# Reading a nanobody interface on human OX-2 membrane glycoprotein

Target, the Ig-like V-type domain of human OX-2 (CD200): QVQVVTQDEREQLYTPASLKCSLQNAQEALIVTWQKKKAVSPENMVTFSENHGVVIQPAYKDKINITQLGLQNSTITFWNITLEDEGCYMCLFNTFGFGKISGTACLTVYV

Starting nanobody: EVQLVESGGGLVQPGRSLTLSCAASGFTSGNYVDGWYRQAPGKQRELVAAIYRGRIKYADSVKGRFTISRDNAKNSIYLQMNSLRPEDTALYYCAREDVYDPDLDDEVWGQGTQVTVSS

Co-folded model of the target and the binder:
């Protein structure tokens, strides 16, 4: 079935880190959303759509941005990672007519 | 409470036309993808047509015969089905999704309306 390809990353504390999601089919996505997985519910970080561009949530404004803009391939970059950034992140593609499709990429931070 | 209610299905002869309606209620203003889907016995549900802002997508099997439209003033989505064929026989559903809501389970589906095309 339709899949999103991700890759877990292991990066050194206080360096940049990037997470990437690739939508594996020809389905057209309208919006991509990056979320941090949390115990209760995911926390929105940033969205990209052609209608609204990049919209970063206030808590993440100086922490991340989308560095690969697109609706088939999306990359977020953390500028300077800390131990609090360790965890799993979800990219969510809202496809035109085929619902939401997601992938998970986890970041491990080492000293 | 958000709700989608389909109507307009029935039994028709091949070559005839039907118009399906989907009444939406309880939704706030938003950026919705609306679509018509169908499921024939023993088959998986498939997209028939979808509409988002000014963009429309059709399944290849219905292109040129079916037309989707949306009337925001009436909160309704329509599917005009012309030149109906026996293979169009299915339970037809409308569905709505807010494209800015990242919740994976926020799609709203109607109960479905049966379209049967036979001699």
């Amino acid at each position: 079935q339709v899949q999103v390809v991700t890759q877990d990353e292991r990066e050194q504390l206080y360096t940049p880190a990037s997470l990437k999601c690739s939508l594996q089919n020809a389905q057209e996505a309208l919006i991509v959303t990056w979320q941090k997985k949390k115990a209760v519910s995911p926390e929105n970080m940033v969205t990209f759509s052609e209608n609204h561009g990049v919209v970063i949530q206030p808590a993440y404004k100086d922490k991340i941005n989308i560095t690969q803009l697109g609706l088939q391939n999306s990359t977020i970059t953390f500028w300077n990672i800390t131990l609090e950034d360790e965890g799993c992140y979800m990219c969510l593609f809202n496809t035109f007519g085929f619902g939401k499709i997601s992938g998970t990429a986890c970041l491990t931070v080492y000293v | 409470e958000v709700q989608l209610v389909e109507s307009g299905g029935g039994l028709v002869q091949p070559g005839r036309s039907l118009t399906l309606s989907c009444a939406a209620s309880g939704f706030t203003s938003g950026n919705y993808v609306d679509g018509w889907y169908r499921q024939a016995p023993g088959k998986q549900r498939e997209l028939v047509a979808a509409i988002y802002r000014g963009r429309i997508k059709y399944a290849d099997s219905v292109k040129g015969r079916f037309t989707i439209s949306r009337d925001n003033a009436k909160n309704s989505i329509y599917l005009q089905m012309n030149s109906l064929r026996p293979e169009d026989t299915a339970l037809y559903y409308c569905a709505r999704e807010d494209v800015y809501d990242p919740d994976l389970d926020d799609e709203v589906w109607g109960q479905g309306t049966q379209v049967t095309v036979s001699s």

The site spans several target strands and the loop from F96 to G99. Binder V33, A50, Y52, R55 and K57 gather around target F96, while framework residues Y37 and L47 meet target G97. The binder's CDR3 lies across the strands, with backbone hydrogen bonds to target N94 and K100.

Numbering runs sequentially along each chain and follows no antibody scheme. All structures and binding outcomes here are computed predictions, with nothing measured. Each trial alters the incumbent, the best design so far, and substitutions always name binder residues.

## CDR3 and the residues around target F96

Trial 1, Y52W+E97M+P102S, improves predicted binding and becomes the incumbent. Binder W52 covers target L30 and F96, as tyrosine did. M97 gives up a salt bridge to target K100 but packs along N94, G99 and K100. Replacing proline frees a backbone NH and adds a hydroxyl, and binder S102 hydrogen-bonds to target N44 and, through its backbone, to Q35. Any of the three substitutions could supply the gain.

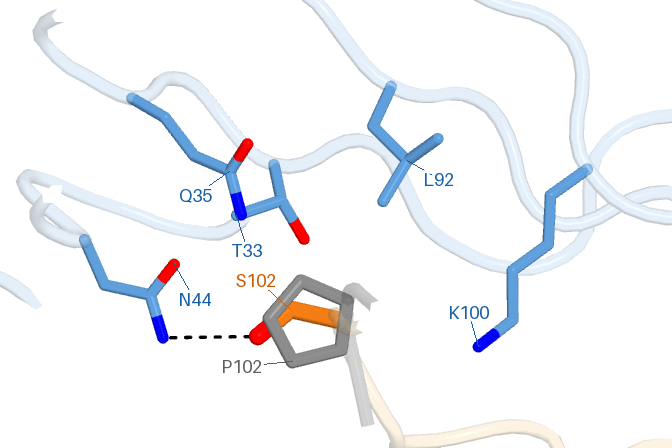
P102S near target T33, Q35 and N44, with the old side chain gray, the new one orange and target residues blue. In every panel, a dashed line is a polar contact in that particular model; only those that persist from model to model count as bonds in the text.

Trial 2, A50L+I51R+Y100L, scores far below the incumbent. The variant has no reliable modeled pose, so only the old contacts offer clues. Binder A50 sits against target F96, where leucine may not fit, whereas I51 only grazes that ring. Y100L removes an aromatic ring from target I31 and H52.

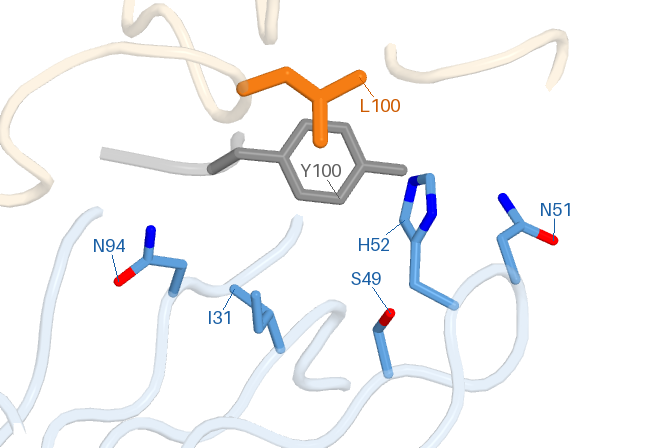
Y100L, overlaid on the incumbent's pose, near target I31, N51 and H52.

In trial 3, V33T+M97L+D98Y brings a large predicted loss. Binder T33 still meets target F96, and position 98 stays peripheral. L97 contacts target G97 in place of methionine's partners, and binder D101 and S102 lose backbone bonds to the strands. A branched side chain at 97 may seat CDR3 poorly, though its effect is not isolated.

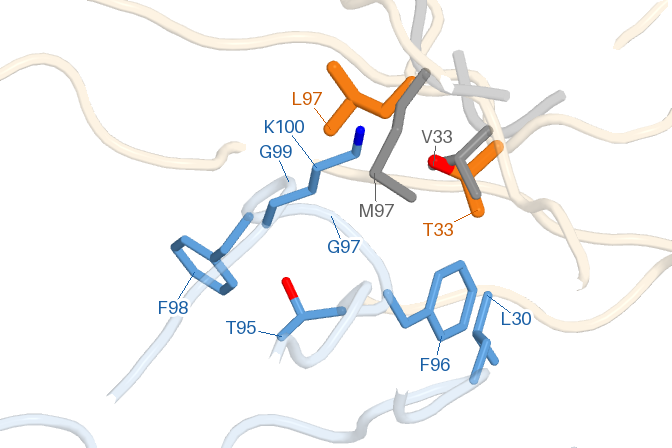
M97L and V33T beside target F96, G97, G99 and K100.

Trial 4, A50S+D98T+L104V, is predicted to be strongly deleterious. Binder S50 keeps contact with target F96 and T98 remains marginal, but the shorter V104 loses leucine's packing against target M90 and L92. The pose shifts, and binder V99 loses its backbone bond to target N94. Which substitution drives the movement is unclear.

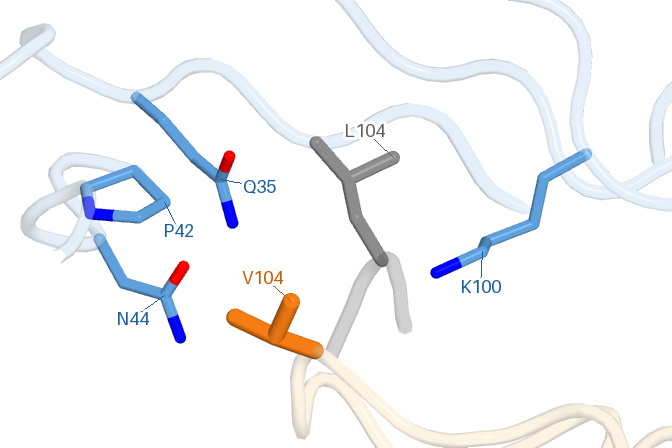
L104V near target Q35, N44 and K100, with the old binder overlaid on the new pose.

With K57F+S102A+D103G, trial 5 sharply reduces predicted binding, and no dependable pose emerges. Phenylalanine cannot reproduce the hydrogen bond from binder K57 to the backbone of target F96. Alanine removes the hydroxyl near target N44, and glycine may loosen the backbone segment that bonds to target K100.

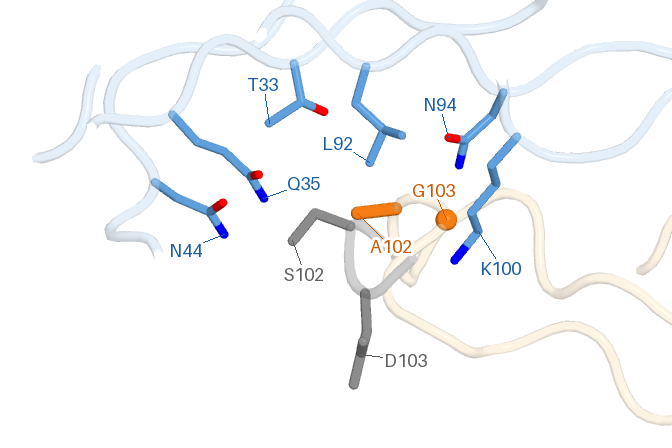
S102A and D103G, placed on the incumbent's pose, near target Q35, N44 and K100.

## Polar contacts across the strands and loop

Trial 6, R53N+L104E, scores above the incumbent, and both substitutions carry forward. Binder position 53 has no stable target contact before or after. E104 preserves the packing against target M90 and L92 and adds a hydrogen bond to the target's own S102. Glutamate's methylenes can pack while its tip accepts a bond, but this pairing cannot assign the credit.

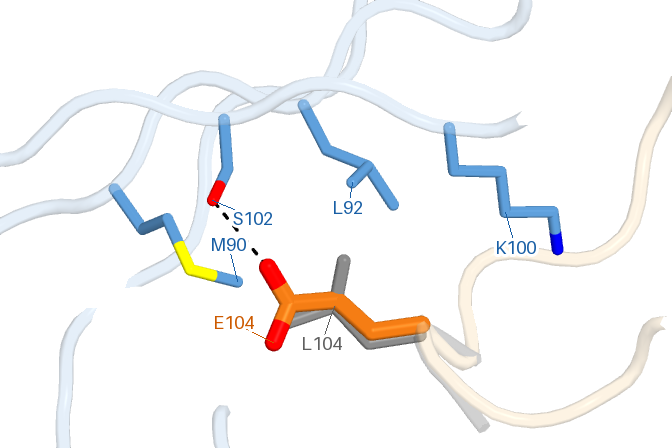
L104E beside target M90, L92 and S102.

Trial 7, V33Y+K57D+S102M, gives a large predicted loss and no trustworthy pose. In the incumbent, binder K57 forms a salt bridge with target E28, so aspartate would put like charges together. Tyrosine at 33 may crowd target F96, and methionine at 102 lacks a hydroxyl to offer target N44.

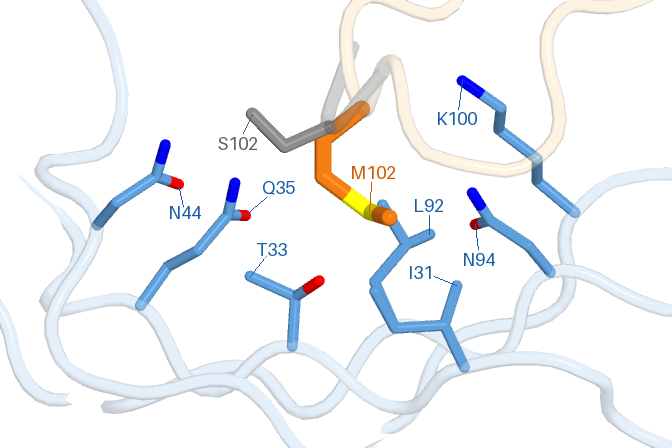
S102M, overlaid on the incumbent's pose, among target T33, Q35 and N44.

In trial 8, D101S is predicted to be beneficial and joins the incumbent. Serine keeps the backbone bonds to target N94 and K100 and replaces the salt bridge to K100 with a hydrogen bond. Binder E107 also gains packing against target G99. A small neutral residue may suit this already acidic CDR3 better than another charge, so a salt bridge is not automatically worth keeping.

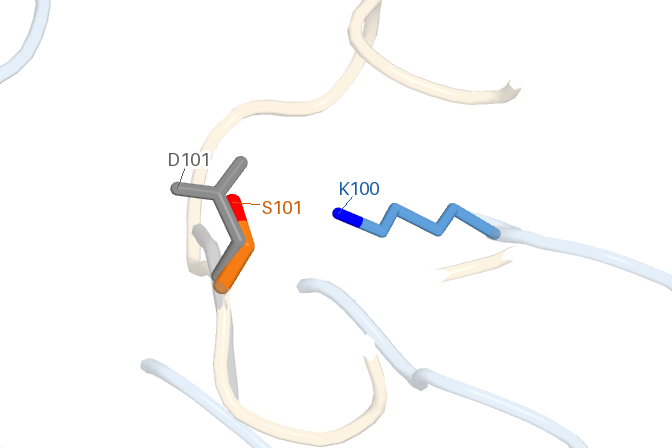
D101S beside target K100.

Trial 9, D98E+S101P, greatly reduces predicted binding. Binder E98 gains a backbone bond to target N94, but P101 rests against target T33 without serine's bonds to N94 and K100. Binder S102 and D103 lose their hydrogen bonds too. Proline lacks a backbone NH and restricts the chain, which plausibly disrupts this whole segment.

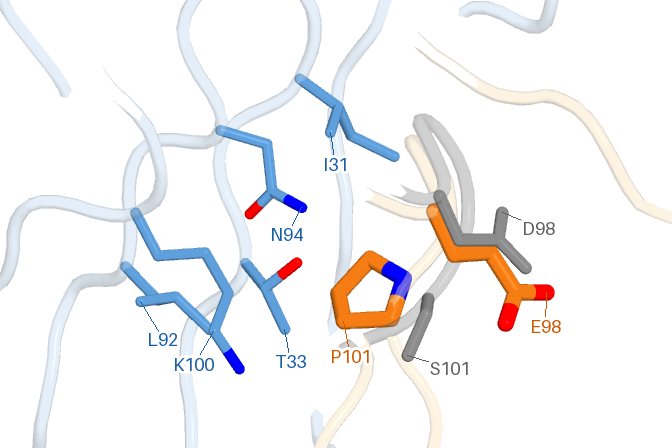
S101P and D98E near target T33, N94 and K100.

Y100M+S101E, in trial 10, scores below the incumbent. Binder M100 retains contact with target I31 but loses tyrosine's packing against H52 and its hydrogen bond to N51. E101 keeps the backbone bonds, yet drops serine's additional bond to target K100 without forming a salt bridge. Either change could account for the loss.

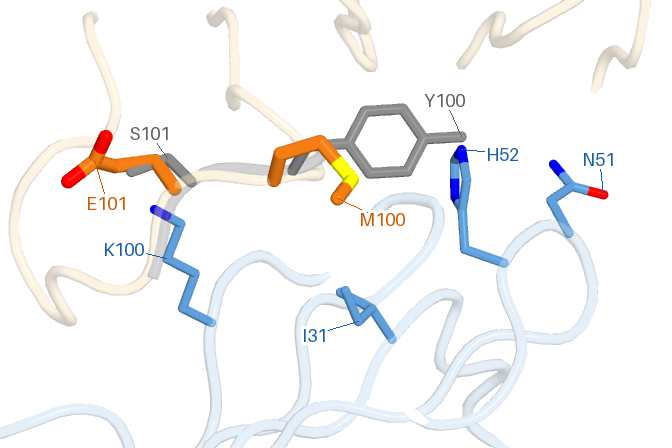
Y100M and S101E with target I31, N51, H52 and K100.

Trial 11, I56D+S101D+S102R, is predicted to be deleterious. Binder position 56 stays at the margin. R102 reaches target T33 and T47 but gives up the hydrogen bond to N44, and binder E104 loses contact with target L92. S101D restores the salt bridge to target K100 but reverses the favorable change of trial 8, so arginine need not be the cause.

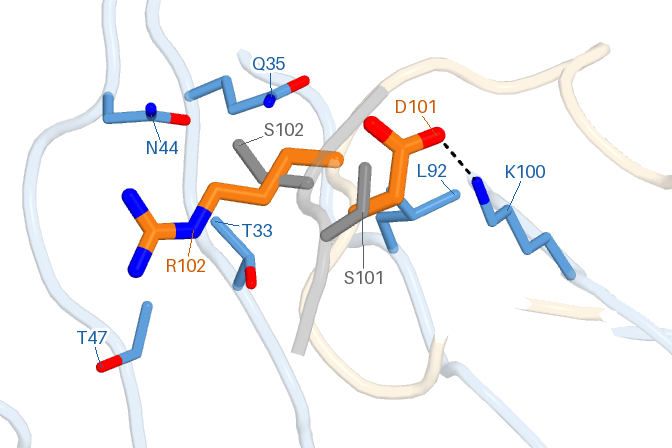
S102R and S101D near target T33, N44, T47 and K100.

Trial 12, W52Y+Y100E+S102T, leaves predicted binding essentially unchanged, and the incumbent stays. Binder Y52 covers the same target residues as tryptophan. E100 largely withdraws from target I31 and H52, while T102 keeps serine's hydrogen bonds and adds packing against target T33 and N44. The changes may offset one another, or each may matter little. In this combination, the ring at binder position 100 is dispensable.

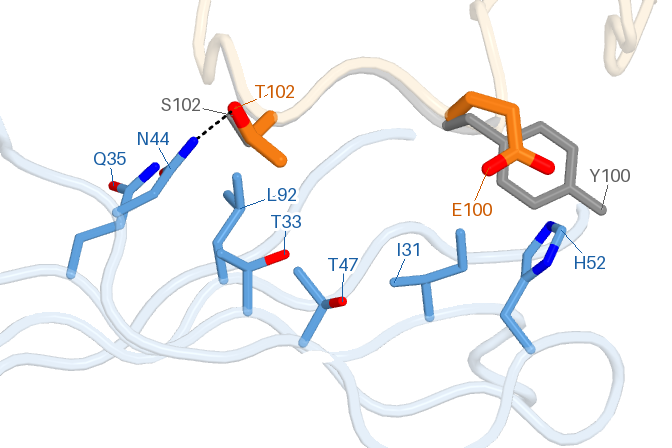
S102T and Y100E with target I31, T33, Q35, N44 and H52.

## CDR3 around target G99 and K100

In trial 13, M97Y reduces predicted binding. Tyrosine hydrogen-bonds to the backbone of target T95, G97, F98 and G99, but methionine's packing against N94 disappears. Binder S101 also loses a hydrogen bond to target K100, and E107 loses its packing against target G99. The rigid ring may disturb its neighbors, and new hydrogen bonds must repay the cost of displacing water.

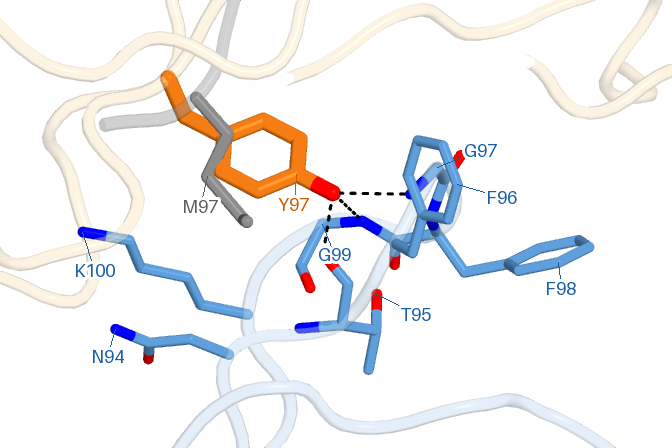
M97Y beside the target segment from N94 to K100.

Trial 14, D98R+V99T+D103Y, scores far below the incumbent. Binder R98 gains a backbone bond to target N94, while T99 loses its own, along with packing against target I31. Y103 exchanges a backbone bond to target K100 for contacts with T33, N44 and T47. Binder S101 also loses its backbone bond to that lysine, suggesting that CDR3 aligns less well with the strand.

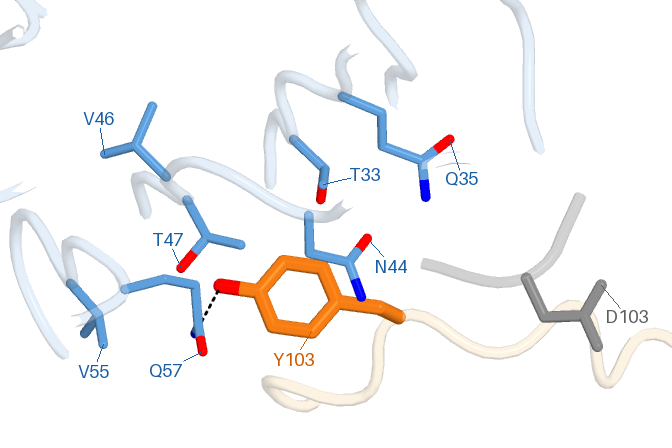
D103Y near target T33, N44 and T47, with the old binder overlaid on the new pose.

E107Y alone produces a large predicted loss in trial 15. Tyrosine still lies against target G99 but lacks glutamate's hydrogen bond to the backbone of target K100. Binder D105 gains a bond to that residue, yet distant contacts disappear, including binder Y37's packing against target G97 and binder K57's salt bridge to target E28. The glutamate may help position the wider interface.

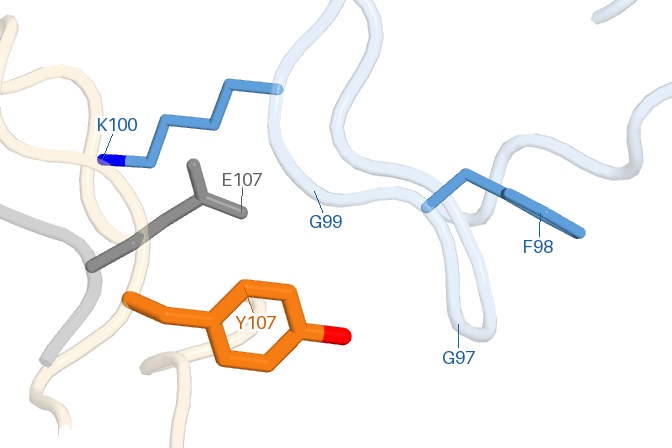
E107Y beside target G97, F98, G99 and K100.

## The flanks at target M90 and E28

Trial 16, E104L, is predicted to be neutral, so the incumbent keeps glutamate. Leucine contacts target K100 instead of M90 and L92, and the hydrogen bond to target S102 is gone. Those contacts appear dispensable here, which cautions against crediting them for the gain in trial 6.

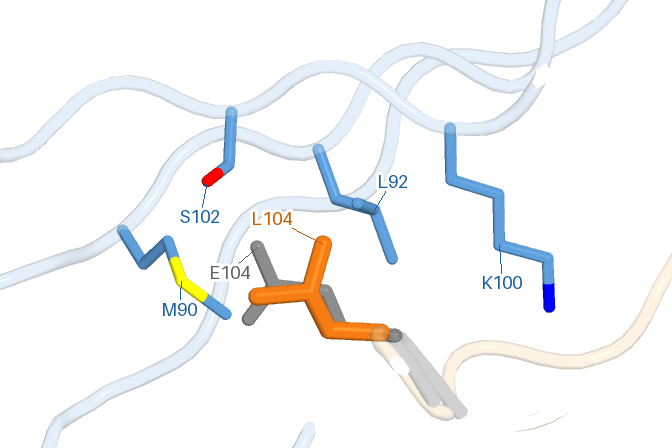
E104L with target M90, L92, K100 and S102.

Trial 17, R55I, is predicted to be strongly deleterious. Arginine pairs with target E28 and lies against F96, whereas isoleucine meets target N51 in a shifted pose. Binder W52 moves from target L30 and F96 to I31 and S49, and binder K57 loses its bond to the F96 backbone. Arginine's reach and charge probably help hold CDR2 in place.

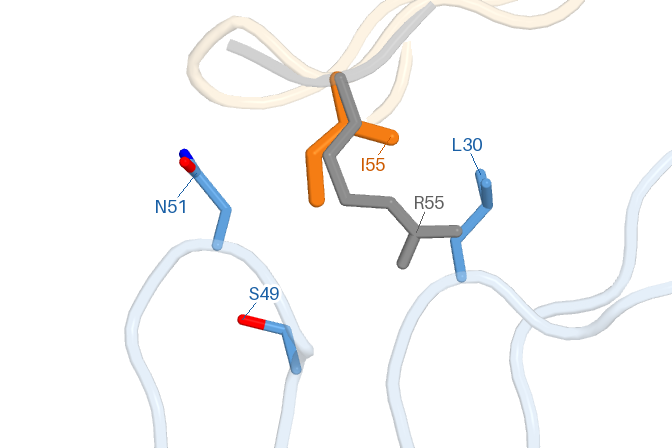
R55I near target L30, S49 and N51, with the old binder overlaid on the new pose.

## The whole interface

The best design is the incumbent from trial 8, carrying Y52W+R53N+E97M+D101S+P102S+L104E. It scores far above the start in predicted binding, and its interface is modeled with confidence.

Final nanobody: EVQLVESGGGLVQPGRSLTLSCAASGFTSGNYVDGWYRQAPGKQRELVAAIWNGRIKYADSVKGRFTISRDNAKNSIYLQMNSLRPEDTALYYCARMDVYSSDEDDEVWGQGTQVTVSS

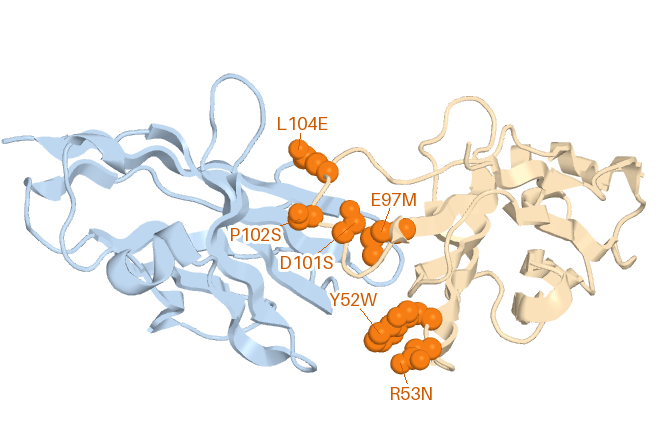
The final complex, with the target pale blue, the binder pale orange and side chains that differ from the start as orange spheres.

The predictions favor a binder that encloses target F96, with compact residues at 33 and 50, an aromatic at 52, and long basic side chains at 55 and 57 that also reach target E28. Of these, only R55 is tested alone. Near target G99 and K100, single substitutions favor flexible methionine at binder 97 and glutamate at 107, each over tyrosine.

Along the strands, the predictions favor preserving the backbone bonds from binder positions 99, 101, 102 and 103. Serine is preferred to aspartate at 101, and a small hydroxyl residue appears to suit 102. Position 104 accepts glutamate or leucine. The changes to avoid are tyrosine at 97 or 107, isoleucine at 55 and, on evidence from combined substitutions, proline at 101 or added bulk at 33, 50, 102 and 103.